# Reading an antibody interface on a DUF86 protein

The target is a DUF86 domain-containing protein from Rhodocyclaceae: MSSKDPNVFLAHARDCLVRVQDYAVEGETFFLRDRKTQDAIYRNLEIVGQCIKDAGVDSLRSTHPEVDWRTIADFRNVLAHAYQSVKPEMVWAIIATETPRLLDALNRILDGWKP

The starting binder is an antibody Fv: VH: QVQLTESGPGLVAPSQSLSITCTVSGFSLEYSEIHWVRQPPGKGLEWLVVIRYAGRTRYNSALKSRLSISKDNSKSQVFLKMNSLQTDDTAMYYCARDTSLAYWGQGTTLTVSS VL: DIELTQSPATLSVTPGDSVSLSCRASQSLLSLLHWYQQKSHESPRLLIKYTSESVSGIPSRFSGSGSGTDFTLSINSVETEDFGMYFCQQGKKYPYTFGGGTKLEIK

Predicted structure:
Amino acid sequence: MSSKDPNVFLAHARDCLVRVQDYAVEGETFFLRDRKTQDAIYRNLEIVGQCIKDAGVDSLRSTHPEVDWRTIADFRNVLAHAYQSVKPEMVWAIIATETPRLLDALNRILDGWKP
Amino acid sequence: QVQLTESGPGLVAPSQSLSITCTVSGFSLEYSEIHWVRQPPGKGLEWLVVIRYAGRTRYNSALKSRLSISKDNSKSQVFLKMNSLQTDDTAMYYCARDTSLAYWGQGTTLTVSS
Amino acid sequence: DIELTQSPATLSVTPGDSVSLSCRASQSLLSLLHWYQQKSHESPRLLIKYTSESVSGIPSRFSGSGSGTDFTLSINSVETEDFGMYFCQQGKKYPYTFGGGTKLEIK
């Protein structure tokens, strides 16, 4: 599983982040009341965390220290810590502030990379 | 290296239409967010429009009836069109990349004058 | 639209002084506030993103702080190349908006 180019995993994370942005297009109020949209976003954020783990958290921290890769890799734990104990408003804050930052960072890392 | 370059007609008469092109290199336009921002001479900055990932667009509502944006990923080009130009549309027009507007072109001047 | 109010409009200083530029928002920005420098006849240059995040290639004398509706750009020991216009910009809600700018000029 770790024999692939790490950038393959980062490109997959980027694809997932683009989907999150697309699913969030109707805004916070819609997100807070629409379970289907919540589930779709949560699934993709979980995949982002797994992709960062698969790309190598320690290597990413060494080469791109401006991003908190450990926190991103733990998205799965944050989201799976439960719908019961994590309010959707907190997830929306992640969507609004952290997903654009991460997407911009991934694009910078992948600039010039060819799959 | 990331580059953005604007090109346009320079001088246009009132009531006519504008087409400005942002040509990019060093990155994938498909996965990028491109914004247009203008600056009238001696004045501040006004955000116009974004074309986002998957081709989604959001317009400044004050100008939405006159603006359109599109892109061609294979040509690495983003196109801004504005109709019904008036003299107060005279400005420097910039394209920029990222939600934080981290990369800017040099801009292209549009003068709307009879 | 989210209104950004920058103050002061003009700040006259001597090289070596440390200064702070203010940006106030009409509503909370969730840290989605960016700072730009623009010198005469140049494109804007991103200085600080997301309130306080450093940008590669920008001197460390530039820093950002703030939260909610109150944001500050700080320049520690102003240098002669720092004179020019400074704009804040919010990225929370479309349309993105800019402040009116602060002109930093030599005293």

The site is mostly helical. One part runs from target R14 to E26 and mixes the acids D15 and D22 with the hydrophobic V18 and V25 and the polar Q21. The other runs from target A96 to G112, with P100 and L103 set among the charged R101, D104, R108 and D111. The heavy chain reaches both parts, while the light chain meets only the second.

Residues are numbered sequentially along each chain, without a standard antibody scheme. All structures and binding effects here are computed predictions; none has been measured. Each variant is compared with the baseline, the best design up to that point.

## CDR-H2 and CDR-L2 against the helices

The first swap, heavy-chain Y53P in CDR-H2, is predicted to boost binding. The tyrosine lies against target V18 and L103, whereas proline keeps only V18. Elsewhere, the backbone of heavy-chain S100 gains a hydrogen bond to target D104. Proline is compact and restricts the backbone, so it may favor a loop shape that seats the heavy chain better, even at the cost of some hydrophobic contact. Y53P joins the baseline.

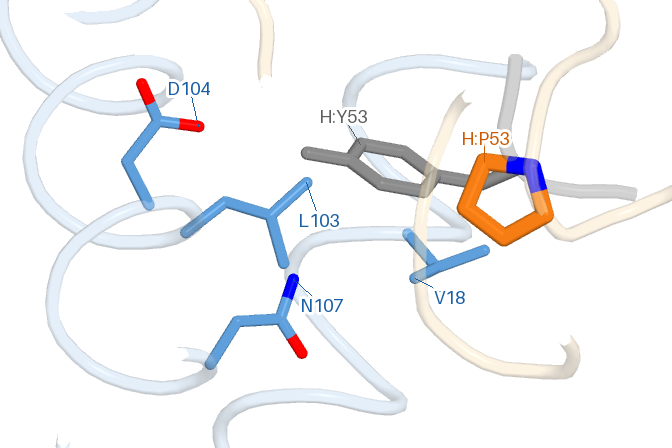
Heavy-chain Y53P near target V18, L103, D104 and N107, with the old side chain in gray, the new one in orange and target residues in blue. Each close-up shows one of several predicted models, with close polar atoms joined by dashes; the discussion ignores those that don't recur across predictions.

Light-chain Y50M, in CDR-L2, scores far below the baseline. The tyrosine rests against target R101 and hydrogen-bonds to target D104. With methionine, the complex cannot be modelled reliably, so there are no new contacts to read. An aromatic ring suits the flat end of an arginine and a hydroxyl suits a carboxylate; methionine offers neither, which plausibly explains the drop. Y50 stays.

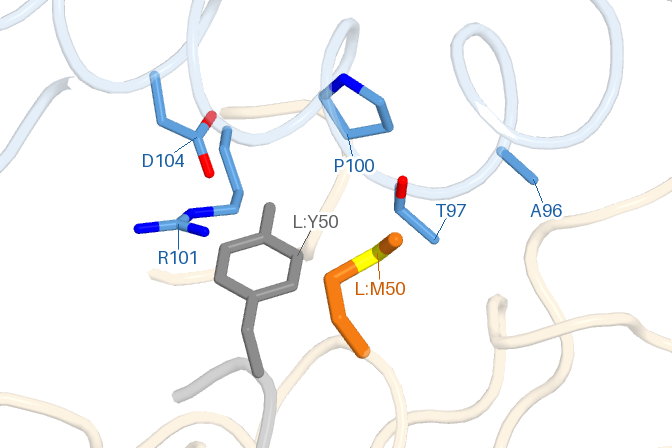
Light-chain Y50M with target A96, T97, P100, R101 and D104.

## Along CDR-H1 and CDR-H2

With heavy-chain F27N in CDR-H1, predicted binding is essentially unchanged. Both phenylalanine and asparagine only graze target D111, so the ring seems to contribute little directly. Nearby, heavy-chain Y31 loses its packing and hydrogen bond with target D15 at no evident net cost. The baseline keeps F27.

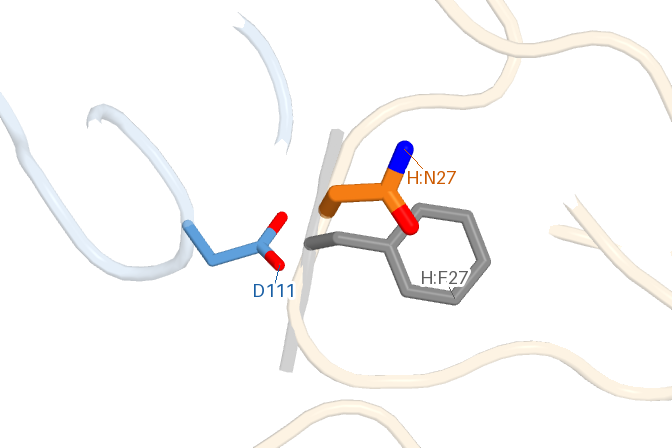
Heavy-chain F27N beside target D111.

Heavy-chain R56Y, in CDR-H2, scores about level with the baseline. The arginine lies across target D22 and V25 and forms a salt bridge with D22. Tyrosine retains just the V25 contact, and heavy-chain Y31 also stops packing against target D15. A surface salt bridge can be worth little because water solvates the separated charges well, and that may apply here. The swap is not carried forward.

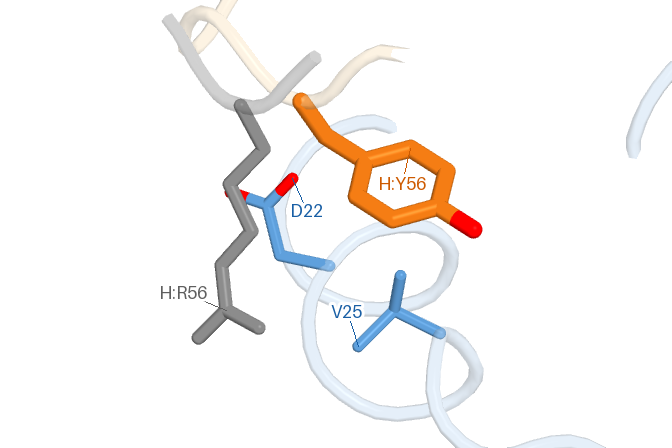
Heavy-chain R56Y with target D22 and V25.

In the same loop, heavy-chain R52E is predicted to diminish binding sharply. This arginine hydrogen-bonds to target Q21 in the starting design but only brushes it in the baseline, and the glutamate variant gives no trustworthy binding geometry. So faint a contact does not explain the loss. Possibly a negative charge is unwelcome near target D22, or the arginine supports the antibody's own loops. R52 is retained.

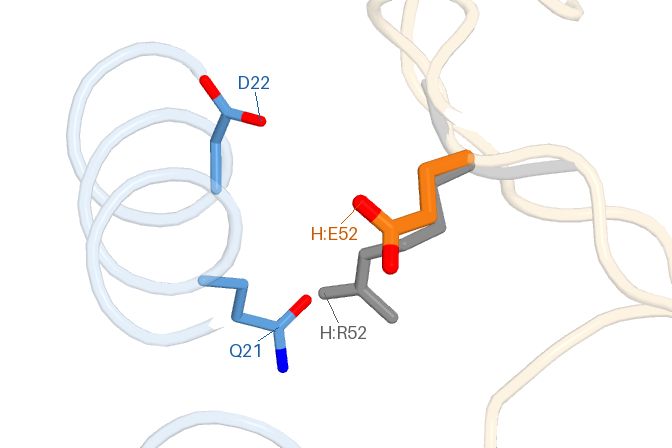
Heavy-chain R52E laid onto the earlier design's pose, with target Q21 and D22.

The variant with heavy-chain E33N, in CDR-H1, scores above the baseline. Glutamate makes only glancing contact with target Q21; asparagine does the same and also just reaches target L103. These contacts hardly account for the gain. One inference is that a neutral amide is easier to bury than a carboxylate, particularly at a site with several acids of its own. The baseline now carries heavy-chain E33N/Y53P.

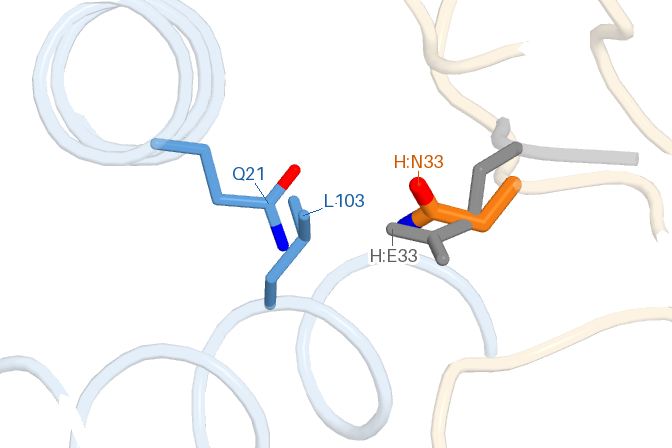
Heavy-chain E33N with target Q21 and L103.

## CDR-H3 between the helices

Heavy-chain T99H is predicted to boost binding. Threonine sits against target P100 and hydrogen-bonds to target D104 through both backbone and side chain. Histidine preserves these interactions, adds packing against target L103 and D104, and reaches across to hydrogen-bond with target Q21. In the light chain, Y50 shows its hydrogen bond to target D104, which comes and goes between models, while L32 loses contact with target T97.

The imidazole ring combines a flat packing surface with nitrogens that can donate or accept hydrogen bonds. That probably lets a single side chain tie the two parts of the site together. T99H is carried forward.

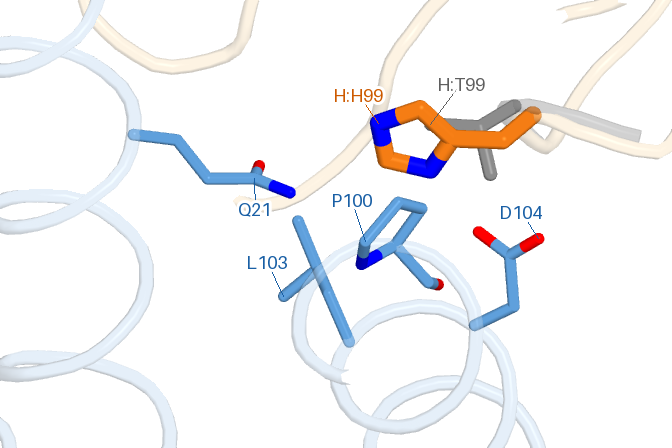
Heavy-chain T99H among target Q21, P100, L103 and D104.

## CDR-H2 over target D22 and V25

Heavy-chain A54R leaves predicted binding about where it is. Alanine already touches target D22, and arginine adds a salt bridge to it along with packing against target V18. Meanwhile, heavy-chain Y31 loses its hydrogen bond to target D15. The cost of ordering and desolvating a long charged side chain may offset the new contacts. The swap is set aside.

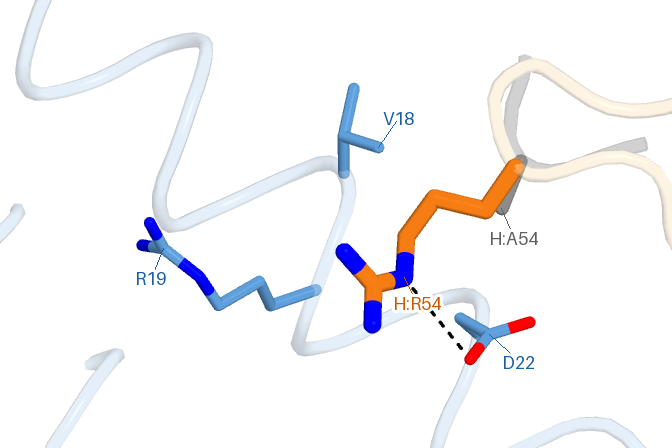
Heavy-chain A54R with target V18, R19 and D22.

At the same position, heavy-chain A54M scores on a par with the baseline. Methionine spreads over target V18, R19 and D22, where alanine meets only D22. Neither a charged nor a hydrophobic extension improves the prediction, which suggests that covering more of this patch is worth little. A54 remains.

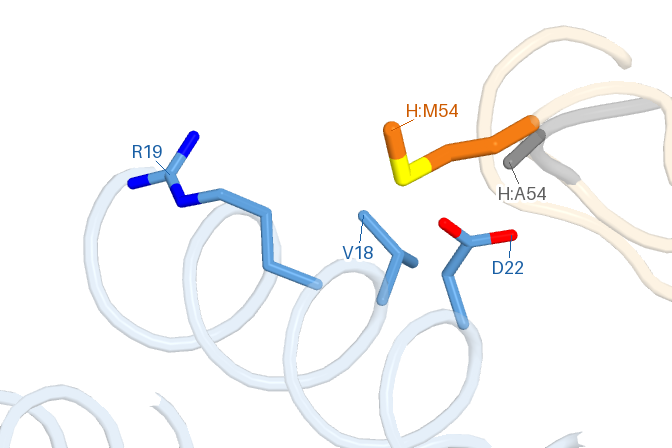
Heavy-chain A54M with target V18, R19 and D22.

Further along the loop, heavy-chain R58W makes no clear difference to predicted binding. Arginine donates a hydrogen bond to the backbone of target V25, while tryptophan leans against that valine instead. A polar interaction appears to be traded for a nonpolar one of similar, perhaps modest, value. The baseline keeps R58.

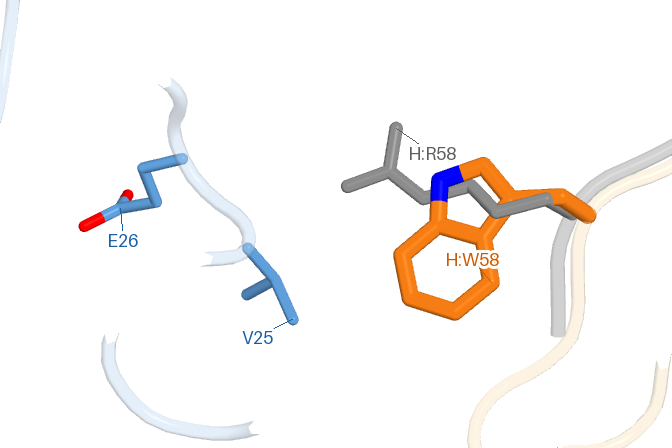
Heavy-chain R58W near target V25 and E26.

## The edge at target D111 and G112

Heavy-chain G26H, in CDR-H1, scores much like the baseline. Glycine forms a backbone-to-backbone hydrogen bond with target G112, and histidine keeps it, as is reasonable for a bond that uses no side chain. Heavy-chain R52 also gains a hydrogen bond to the backbone of target Q21, without apparent benefit. The swap is not adopted.

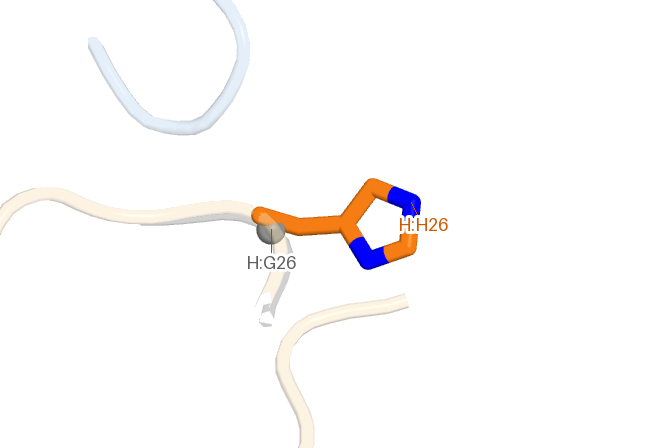
Heavy-chain G26H, with no target residue close enough to be drawn.

At the base of CDR-H3, heavy-chain R97T is predicted to diminish binding. Arginine forms a salt bridge with target D111, whereas the short, neutral threonine has no persistent contact with the target. Heavy-chain V2 also leaves D111, and the hydrogen bonds from heavy-chain Y31 to target D15 and from light-chain Y50 to target D104 disappear.

Other contacts form: heavy-chain R52 bonds to the backbone of target Q21, heavy-chain R56 pairs with target E26, and light-chain L32 returns to target T97. They do not compensate, which suggests that the hold on D111 matters more. R97 stays.

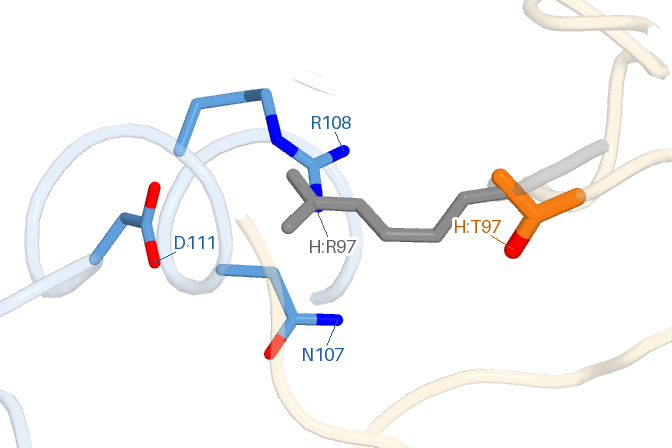
Heavy-chain R97T with target N107, R108 and D111.

## CDR-H3 at target Q21 and D104

Heavy-chain H99K scores far below the baseline. Lysine keeps the contact with target P100 and the backbone hydrogen bond to target D104. It loses histidine's side-chain hydrogen bonds to target Q21 and D104 and its packing against L103 and D104, although light-chain L32 regains target T97.

A positive charge near an aspartate might look attractive, but no salt bridge appears. Both threonine and histidine hydrogen-bond to D104 through their side chains, so the placement of the polar group probably counts for more than its charge. H99 is retained.

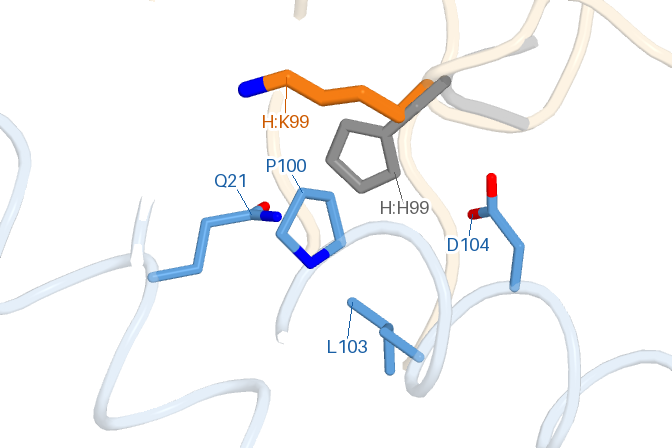
Heavy-chain H99K among target Q21, P100, L103 and D104.

## The CDR-L1 and CDR-H1 flanks

Predicted binding holds steady with light-chain S31L in CDR-L1. Serine skims target T97 and R101, while leucine makes no lasting target contact. Light-chain L32 picks up target T97, and heavy-chain H99 loses its packing against target L103. The serine seems to have little to lose, and the baseline is unchanged.

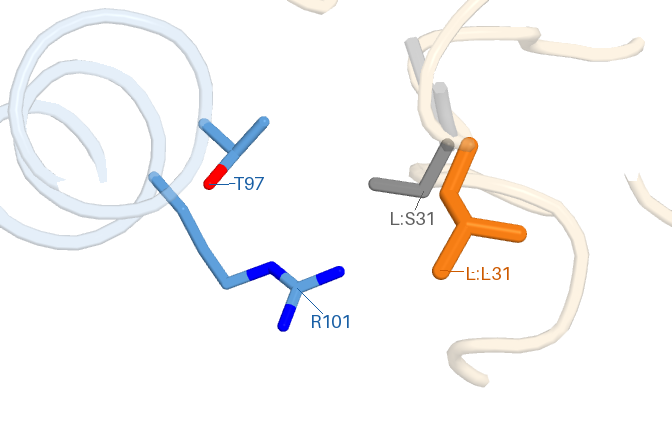
Light-chain S31L near target T97 and R101.

Heavy-chain F27M scores neither clearly above nor below the baseline. Like phenylalanine, methionine only brushes target D111. Heavy-chain H99 slips off target L103 and light-chain Y50 loses its hydrogen bond to target D104, so these particular contacts appear dispensable here. This also hints that the earlier drop with Y50M involves more than the missing hydroxyl. F27 stays.

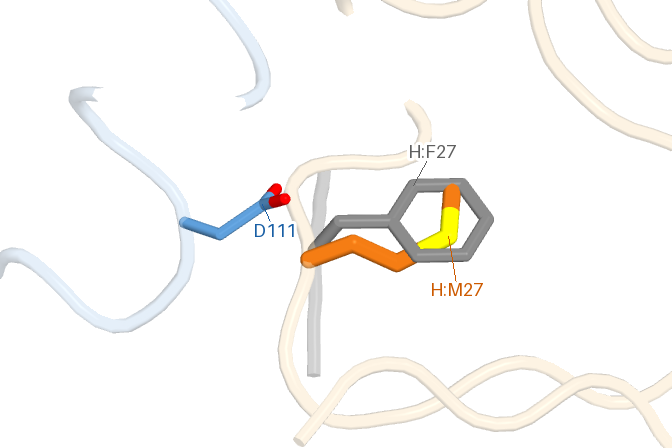
Heavy-chain F27M beside target D111.

Light-chain S31T is neutral for predicted binding. Threonine adds a methyl group but keeps serine's faint contacts with target T97 and R101. Elsewhere, heavy-chain Y103 settles against target R108. Together with the leucine variant, this points to a tolerant position at the rim of the interface. The swap is not kept.

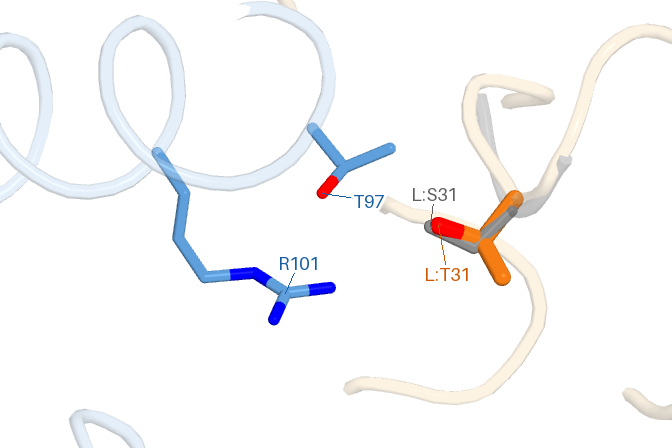
Light-chain S31T near target T97 and R101.

Heavy-chain F27E is predicted to diminish binding. Where phenylalanine merely grazes target D111, glutamate brings a negative charge close to that aspartate. Heavy-chain D98 gains a salt bridge with target R108, and heavy-chain Y103 packs against the same arginine, but packing is lost between heavy-chain R56 and target D22 and between heavy-chain H99 and target L103. Since the neutral asparagine and methionine are both tolerated here, charge repulsion is a likelier cause than removal of the ring. F27 remains.

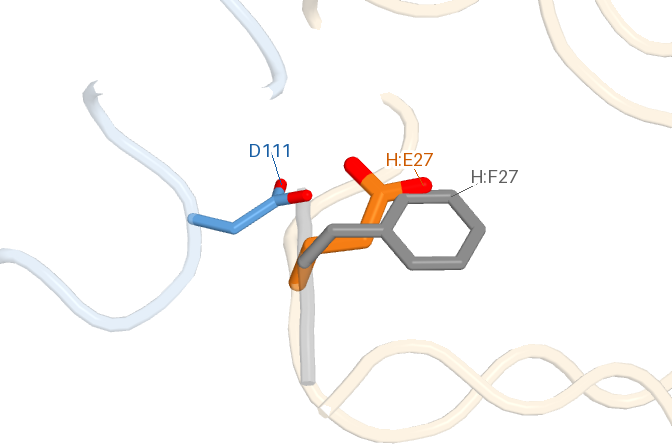
Heavy-chain F27E beside target D111.

## The whole interface

The best design carries heavy-chain E33N/Y53P/T99H with the light chain unchanged. It scores far above the starting antibody, and its interface is modelled with confidence.

Its sequence is: VH: QVQLTESGPGLVAPSQSLSITCTVSGFSLEYSNIHWVRQPPGKGLEWLVVIRPAGRTRYNSALKSRLSISKDNSKSQVFLKMNSLQTDDTAMYYCARDHSLAYWGQGTTLTVSS VL: DIELTQSPATLSVTPGDSVSLSCRASQSLLSLLHWYQQKSHESPRLLIKYTSESVSGIPSRFSGSGSGTDFTLSINSVETEDFGMYFCQQGKKYPYTFGGGTKLEIK

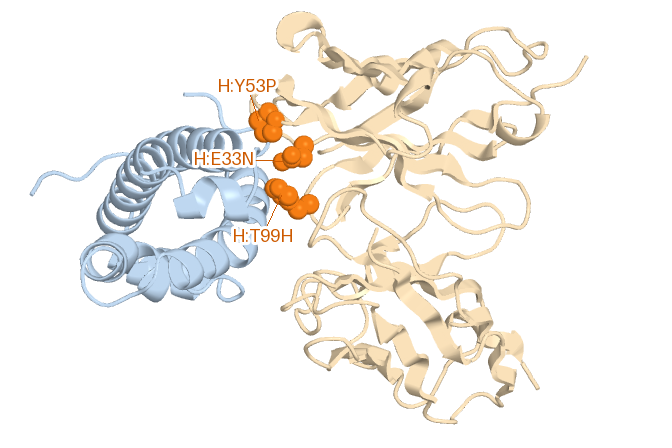
The whole final complex, with the target in pale blue, the binder in pale orange and side chains that differ from the start as orange spheres.

At the center of this site, the predictions favor a side chain that both packs and hydrogen-bonds. Histidine at heavy-chain 99 is the best of those tried, linking target Q21 to the patch of P100, L103 and D104. On either side, they favor arginine at heavy-chain 97 to pair with target D111 and tyrosine at light-chain 50 to lie against target R101. Around this core, the preferred heavy-chain residues are a compact proline at 53, a neutral asparagine at 33 and the original arginine at 52, although direct contacts do not fully explain these preferences.

Extra bulk or different contacts at heavy-chain 26, 54, 56 and 58 and light-chain 31 bring no predicted gain. The substitutions to avoid are lysine at heavy-chain 99, threonine at heavy-chain 97 and methionine at light-chain 50. The broadest pattern concerns charge: at heavy-chain 27, 33 and 52, which face this acid-rich site, the predictions favor the neutral or positive residues tried over glutamate.